# Designing a minibinder for a Nitratidesulfovibrio thioesterase family protein

The target is a thioesterase family protein from Nitratidesulfovibrio, or possibly one domain of it.

Target sequence: MDDVKTCPAHDERHGTGAATDDTLHAVAPGGTAAGEEEMPVHPDLEAFIESIPWHRHLGLKVLALHPGHARLVIPFQAGFTGNAARGALHGGIIASLADSCGNAALWTHFGPDDRIATINIGVDYFRPAPLADLMAEAEVRLLGNRIGNVHVRLAPLAEPSQTVAEGRTVCYVKRMS

Starting binder sequence: SEEENINEILDLMTRDEKRRYLRQEIRRMKREGVPRAQIEAFVRWISRGYGLDAADFDALIRN

Co-folded model of the target and the binder:
């Protein structure tokens, strides 16, 4: 009897709607070329992110939120150890932070009435992540009418240029307002 | 359509279940020492997504 709702999808999506959705386009933090005002990040977003029960369990904190961009950190806890012999964080912790950070970056474009859900996450593990505070930095790469794509980079907080993993997320998005 | 249902976030809770969940979370955050202002911001956010009135939780947050 399966206790976990994990379904490998054989679901096929109808591809005919892409042209009508103003297909995915890149979103850069902080700017438009001319005259458009950038929508501010919702003032309650940081508190929402930090108060999600899983994020409280992880000790997750927001370091930065800007349109299309998020930087998050999780302080190390002994329970995050994946390979004690190698001194490495569990890969699931890395994937969890990648997912949370990707969602946070998308949420900067949305408000509390809107809906975001991860459809797919891929993580490339480049090297063992040390038993230390882990940070993630996410940039929205494309945001269409129903689909958002986000890139996430993970590194030790103390050595932020030393990337240990990268994540790629595909999310369903729905603007209600 | 079934395609739209597959692509949308499934809503796994009734309105009453959402209320009970949010009350439980407020109590949990209070026990953990989460600052009142952070609890208020969380409740404002989640209530909008749940279709609830954040004001209905003011007494629980305060007490």
């Amino acid at each position: 009897m399966d206790d976990v709702k994990t379904c490998p999808a054989h679901d096929e999506r109808h591809g005919t709607g892409a042209a009508t959705d103003d297909t995915l386009h890149a979103v850069a933090p902080g700017g438009t070329a001319a005259g458009e005002e950038e929508m501010p990040v919702h003032p309650d977003l940081e508190a929402f992110i930090e108060s999600i029960p899983w994020h409280r369990h992880l000790g997750l904190k927001v370091l930065a939120l800007h349109p299309g961009h998020a930087r998050l950190v999780i302080p190390f806890q002994a329970g995050f150890t994946g390979n004690a012999a190698r001194g490495a964080l569990h890969g699931g912790i890395i994937a969890s932070l990648a997912d949370s950070c990707g969602n946070a970056a998308l949420w900067t474009h949305f408000g509390p009435d809107d809906r975001i859900a991860t459809i797919n996450i891929g993580v490339d593990y480049f090297r063992p992540a040390p038993l230390a505070d882990l940070m993630a930095e996410a940039e929205v790469r494309l945001l269409g009418n129903r689909i958002g794509n986000v890139h996430v980079r993970l590194a030790p907080l103390a050595e932020p240029s030393q990337t240990v993993a990268e994540g790629r997320t595909v999310c369903y998005v729905k603007r209600m307002s | 359509s079934e395609e739209e249902n597959i692509n949308e976030i499934l809503d796994l809770m009734t309105r009453d279940e959402k209320r009970r969940y949010l009350r439980q979370e407020i109590r949990r955050m209070k026990r953990e020492g989460v600052p009142r202002a952070q609890i208020e911001a969380f409740v404002r956010w989640i209530s909008r997504g749940y279709g609830l009135d954040a004001a209905d939780f003011d007494a629980l947050i305060r007490n």

All structures and binding changes here come from computed predictions, not from measurements.

## Around the target's Arg56

In round 1, if Glu32Tyr were made in the binder's second helix, would binding suffer? Yes, predicted binding would suffer greatly. Glu32 forms a salt bridge with the target's Arg56, and with tyrosine there the binder has no reliable placement. An aromatic ring can lie against arginine, but it probably cannot replace the opposite charge.

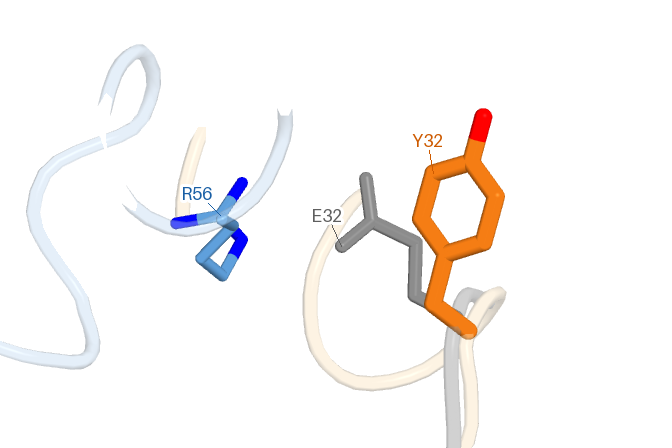
Glu32Tyr, laid onto the earlier pose beside the target's Arg56, with the old side chain gray, the new one orange and target residues blue. Only one of the repeated predictions is pictured each time, with dashes for its possible hydrogen bonds; only those that persist from model to model count as bonds in the text.

Is the gentler Glu32Gln of round 2 deleterious to binding? Yes, it is predicted to be highly deleterious, and the pose is again uncertain. Glutamine keeps glutamate's length and can still form hydrogen bonds, but it is neutral. This suggests that the charge itself is what suits the target's Arg56.

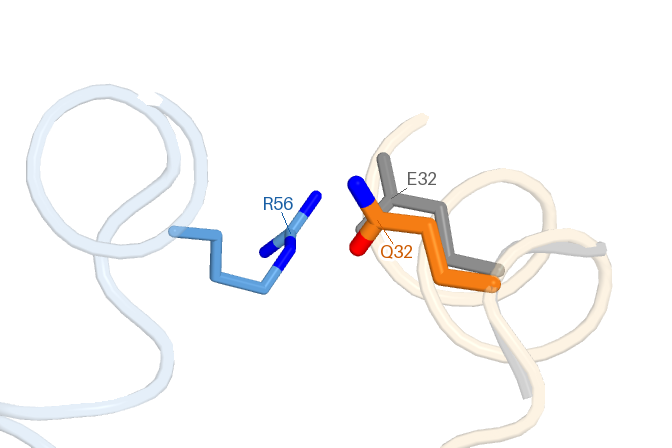
Glu32Gln near the target's Arg56, overlaid on the earlier pose.

Does round 3's Val34Ala, in the binder loop after that helix, show enhanced affinity over the running best? No, predicted affinity is diminished. Val34 only grazes the target's Arg56, yet the alanine variant has no well-defined pose. So faint a contact hardly explains the loss; valine may also brace the turn between helices.

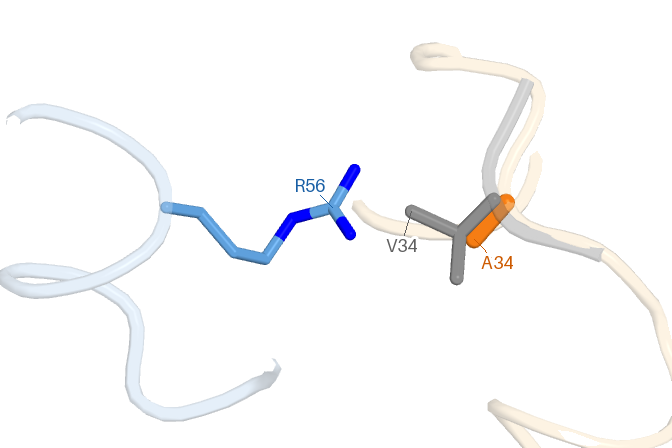
Val34Ala shown with the target's Arg56.

## The binder's third helix

Which tag fits Gly49Asp in round 4: better, worse or tie? Worse, by a large predicted margin. The binder's Gly49 makes a backbone-to-backbone hydrogen bond with the target's Pro112, and the variant cannot be docked with confidence. Glycine allows a close approach, so aspartate may crowd this loop, and its charge could also be repelled by the target's Asp113.

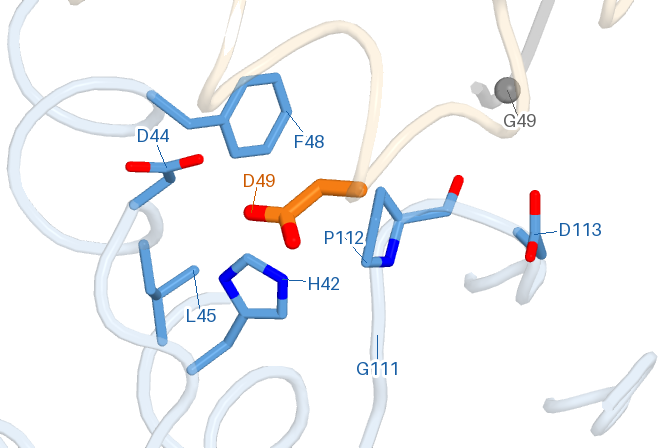
Gly49Asp laid onto the earlier pose, with target residues including Phe48, Gly111, Pro112 and Asp113.

If round 5 made Phe42Tyr, would binding suffer? Yes, it is expected to suffer severely. The binder's Phe42 rests against the target's Phe48 and Ser51, whereas tyrosine leaves the placement unresolved. The only addition is a hydroxyl, which presumably finds too little room or no polar partner.

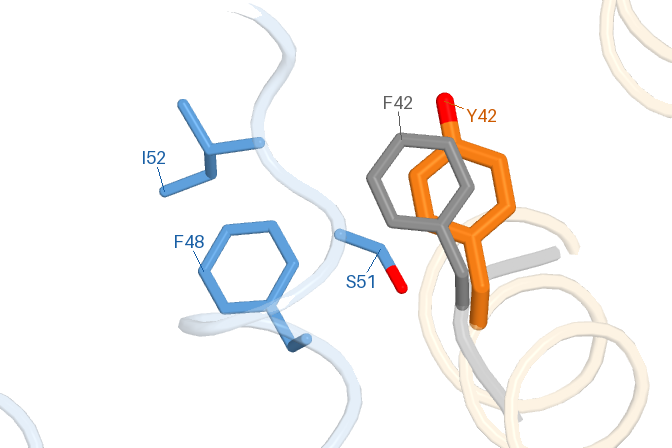
Phe42Tyr beside the target's Phe48, Ser51 and Ile52.

Is Phe42Asn, in round 6, deleterious? Yes, strongly so in the prediction, which again offers no dependable pose. Small, polar asparagine cannot cover the target's Phe48 as a ring does. Together with the tyrosine result, this points to a site that wants a well-fitted, nonpolar side chain.

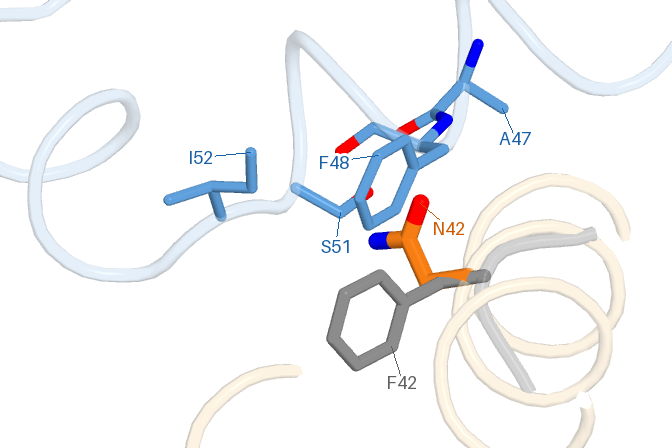
Phe42Asn overlaid on the earlier pose near the target's Ala47, Phe48, Ser51 and Ile52.

## The binder's outer helices

Does round 7's Leu60Val, in the fourth helix, show enhanced affinity over the running best? Yes, predicted affinity is enhanced. Neither leucine nor valine keeps a contact with the target, but the pose shifts and the binder's Tyr50 comes to lie against the target's Arg115. The smaller side chain may act indirectly, by changing how the binder's helices settle together. Leu60Val is carried forward into the new running best.

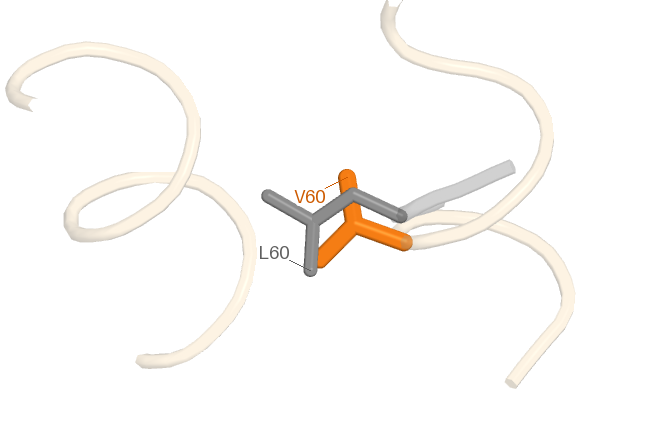
Leu60Val, with no target residue close enough to draw.

Is Leu12Glu, in the first helix in round 8, better, worse or a tie? The prediction is worse. Neither side chain has a lasting contact with the target, but the binder shifts and its Gly49 loses a backbone hydrogen bond that the running best makes to the target's Arg115. Replacing a hydrophobic residue with a charged one may disturb the binder's own packing.

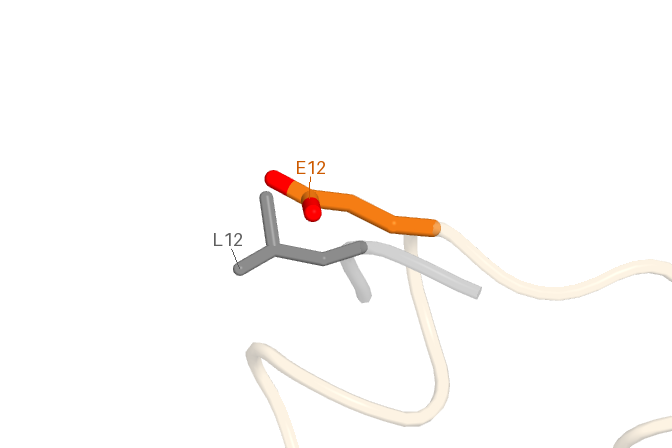
Leu12Glu, with no target residue in drawing range.

## Facing the target from Asp44 to Arg56

If Ala41Glu were made in the third helix in round 9, would binding suffer? Yes, the computed drop is large. The binder's Ala41 sits against the target's Asp44, and with glutamate no trustworthy pose emerges. A longer, negative side chain next to an aspartate likely brings both crowding and repulsion.

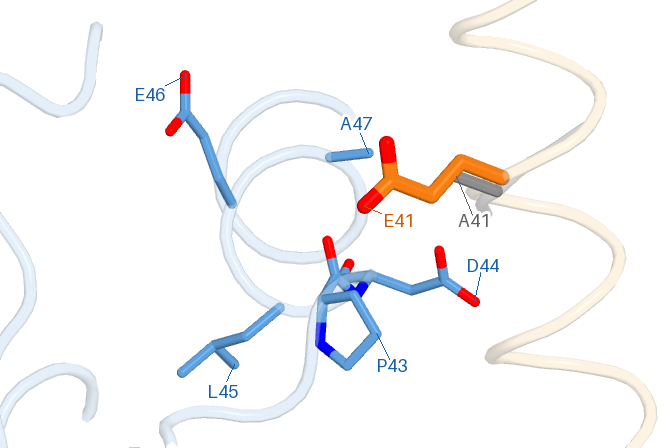
Ala41Glu laid onto the earlier pose beside the target's Pro43 through Ala47, including Asp44.

Is round 10's Glu32Trp deleterious? Yes, it is predicted to be very damaging. The charge that pairs with the target's Arg56 is gone, and the binder's position becomes uncertain. Even tryptophan's broad ring seems to be no substitute for the salt bridge.

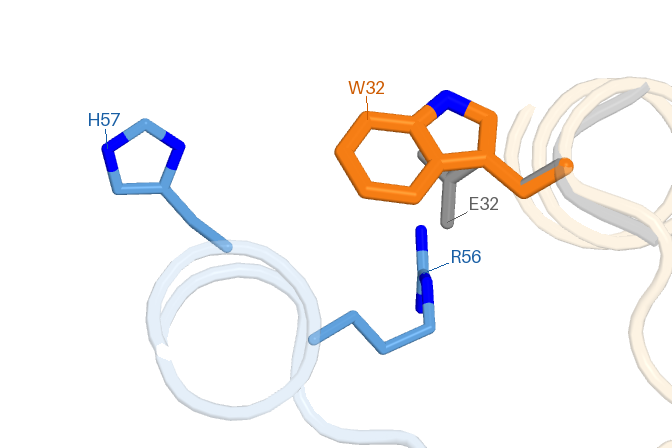
Glu32Trp overlaid on the earlier pose with the target's Arg56 and His57.

Does Gln38Phe, in the third helix in round 11, enhance affinity over the running best? No, modelled affinity is greatly diminished. The binder's Gln38 lies against the target's Ala47 and hydrogen-bonds to its Ser51. Phenylalanine keeps the Ala47 contact and reaches the target's Glu50, but it cannot make the hydrogen bond. The binder's Tyr50 also parts from the target's Arg115. The added nonpolar surface apparently does not repay these losses.

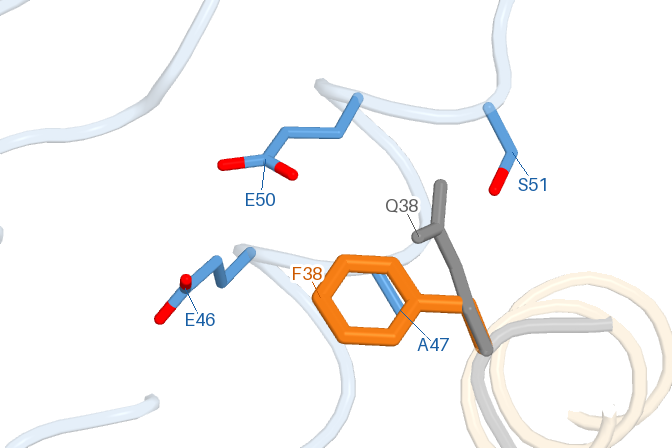
Gln38Phe among the target's Glu46, Ala47, Glu50 and Ser51.

Which tag suits round 12's Glu25Phe, in the second helix: better, worse or tie? Worse, and the predicted gap is wide. The binder's Glu25 forms another salt bridge to the target's Arg56, which phenylalanine trades for contact with the target's Pro53. The binder's Met29 also loses touch with Arg56, and its Arg48 no longer nestles against the target's Asp113.

There are compensations: the binder's Tyr50 gains a hydrogen bond to the target's Arg115, and the binder's Arg28 is no longer close to the like charge of Arg56. The lost salt bridge and packing seem to outweigh them.

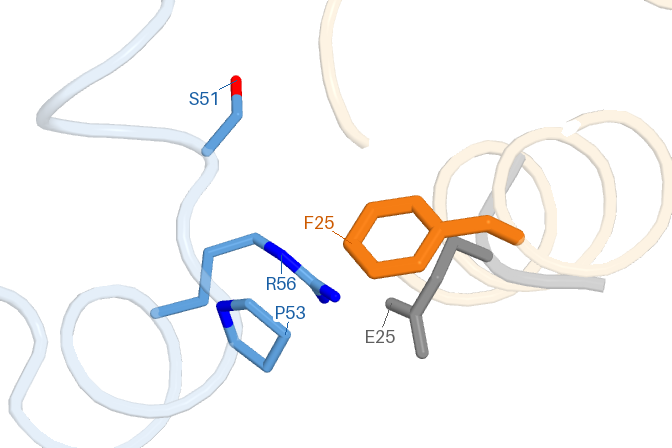
Glu25Phe with the target's Ser51, Pro53 and Arg56.

## Along the target from Pro112 to Arg115

If round 13 made Arg48Phe in the third helix, would binding suffer? Yes, predicted binding would fall sharply. The binder's Arg48 lies along the target's Pro112 and forms a salt bridge with its Asp113; the variant has no settled pose. A ring might suit proline, but it offers aspartate no positive charge, which probably accounts for the loss.

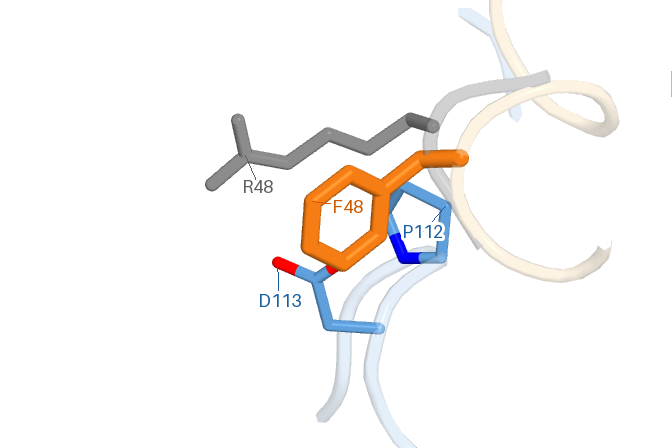
Arg48Phe laid onto the earlier pose next to the target's Pro112 and Asp113.

Is Tyr50Asp, in the same helix in round 14, deleterious? Yes, the prediction is far poorer. The binder's Tyr50 leans against the target's Arg115, while aspartate holds no consistent contact with the target. An acid might look like the natural partner for arginine, but this one is probably too short to reach, and it gives up the ring's flat surface.

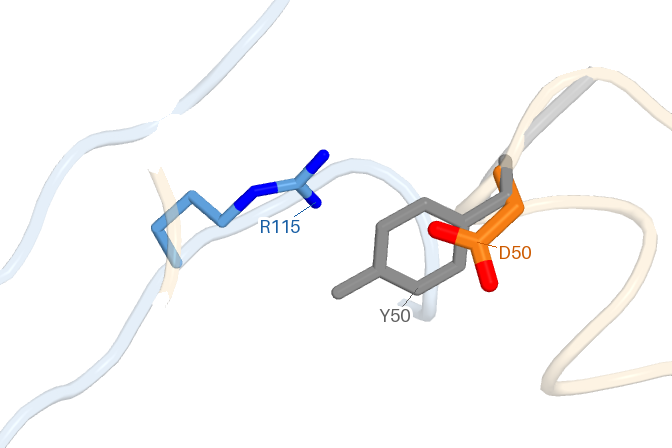
Tyr50Asp shown with the target's Arg115.

## Near the target's Phe48 to Arg56

Does round 15's Ile6Met, in the first helix, show enhanced affinity over the running best? No, computed affinity is diminished. The binder's Ile6 brushes the target's Ile52 and Pro53, and methionine keeps neither contact. As the pose shifts, the binder's Gly49 exchanges its backbone hydrogen bond to the target's Arg115 for one to Pro112, and the binder's Tyr50 leaves Arg115. Branched isoleucine may hold the arrangement more firmly than flexible methionine.

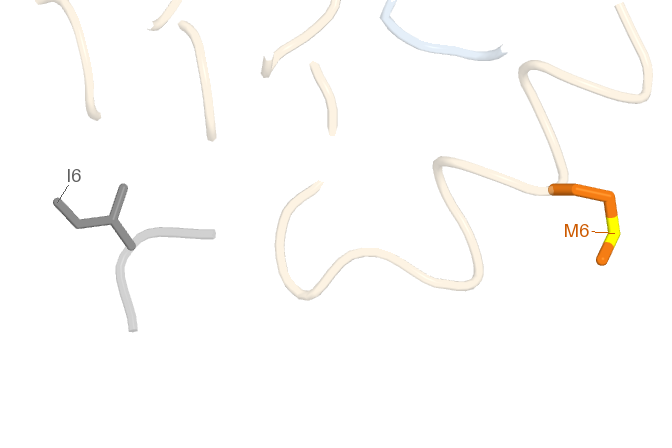
Ile6Met, with the old binder laid onto the new pose and no target residue near enough to draw.

With Leu60Val now present, is Phe42Tyr better, worse or a tie in round 16? It is again predicted to be much worse. Phenylalanine's fit against the target's Phe48 and Ser51 gives way to an uncertain pose. The hydroxyl appears unwelcome in both backgrounds.

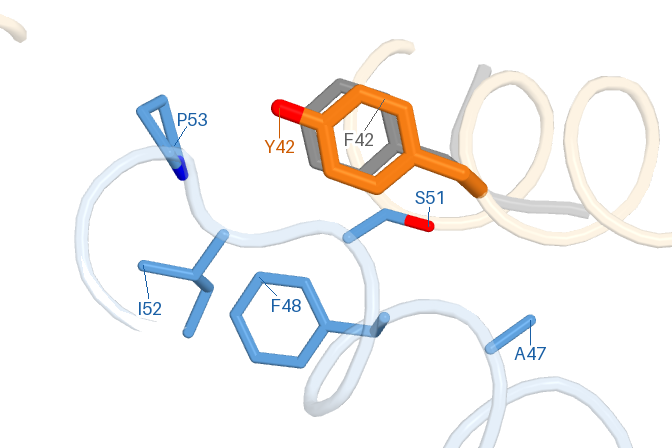
Phe42Tyr near the target's Ala47, Phe48, Ser51, Ile52 and Pro53.

If Glu32Val were made in round 17, would binding suffer? Yes, a steep decline is expected. Short, nonpolar valine cannot form the salt bridge to the target's Arg56, and no convincing placement is found. Tyrosine, glutamine, tryptophan and valine differ widely in size and polarity, so their shared lack of negative charge is the likeliest explanation.

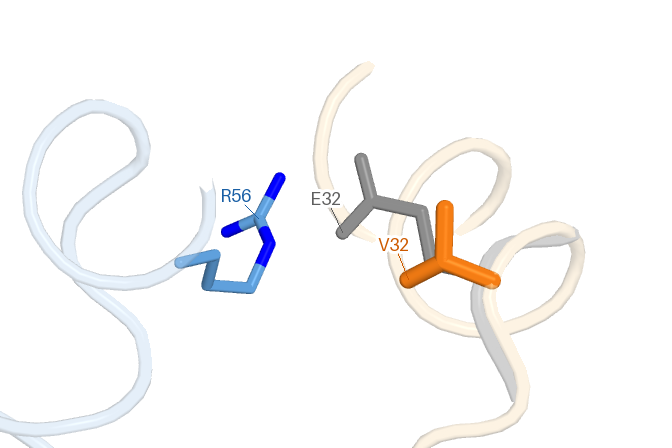
Glu32Val overlaid on the earlier pose beside the target's Arg56.

## The binder's N-terminus and second helix

Is round 18's Glu2Pro, in the N-terminal loop, deleterious? No, it is predicted to be advantageous. The binder's Glu2 has no persistent contact with the target, while proline lightly touches the target's Asp99. That contact alone explains little, but removing a negative charge near an aspartate may help, as may stiffening the chain's end. Glu2Pro joins Leu60Val in the running best.

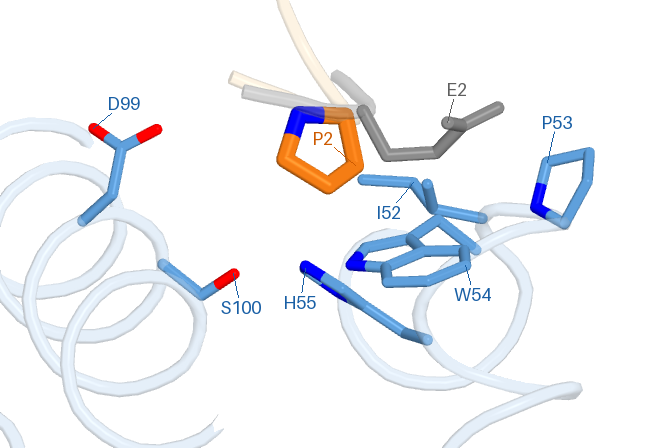
Glu2Pro with target residues including Ile52, Pro53, Trp54 and Asp99.

Does Lys18Arg, in the second helix in round 19, enhance affinity over the running best? Yes, modelled affinity is enhanced. Neither side chain stays in touch with the target, so the contacts do not explain the gain. Arginine keeps the positive charge and might support the binder's own fold. This mutation is also kept.

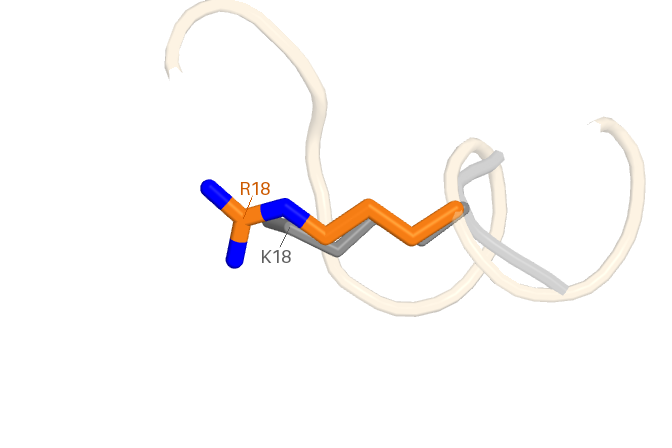
Lys18Arg, with no target residue close enough to show.

## What this target wants from a binder

The best design overall combines Glu2Pro, Lys18Arg and Leu60Val. It is predicted to bind far better than the starting design, and its interface is modelled with confidence.

Final binder sequence: SPEENINEILDLMTRDERRRYLRQEIRRMKREGVPRAQIEAFVRWISRGYGLDAADFDAVIRN

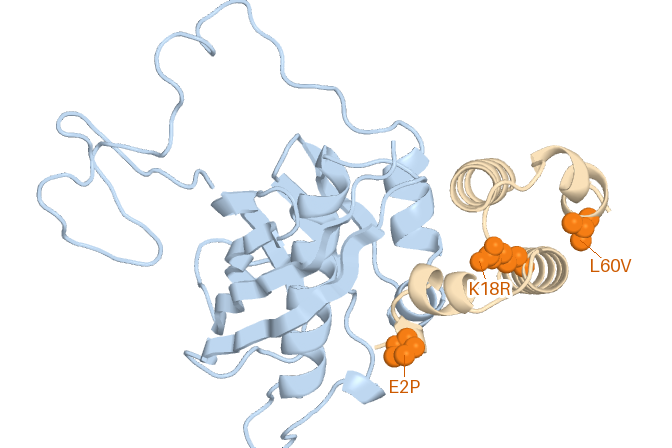
The whole final complex, with the target pale blue, the binder pale orange and the side chains changed by Glu2Pro, Lys18Arg and Leu60Val as orange spheres.

The predictions favor a nonpolar center on the binder's third helix. Its Phe42, Trp45 and Ile46 gather on the target's Phe48, as does Ile6 from the first helix. Trp45 also reaches the target's Leu45, Trp107 and Pro112, among others, although neither it nor Ile46 was mutated. Phenylalanine is favored at binder position 42, and the very small alanine and glycine at 41 and 49.

Around that center, the predictions favor matched polar partners. The binder's Glu25 and Glu32 supply negative charge to the target's Arg56, its Arg48 supplies positive charge to the target's Asp113, and its Gln38 hydrogen-bonds to the target's Ser51. The target's Arg115 meets the binder's Tyr50 ring and Gly49 backbone. Further contacts in the final model, untested by mutation, include salt bridges from the binder's Arg44 to the target's Asp44 and from the binder's Asp11 to the target's Arg115. The binder's Glu4 and Asn5 also hydrogen-bond to the target's Trp54 and Ile116 backbone, respectively.

The predictions disfavor trading the tested salt bridges or the Gln38 hydrogen bond for aromatic bulk, adding polarity at binder position 42, and placing acids at 12, 41, 49 or 50. They also favor keeping the binder's Ile6 and Val34. Every predicted gain comes from a position with little or no direct target contact, so the favored approach is to preserve the central contacts and explore the binder around them, checking each change because such positions can also lower predicted binding.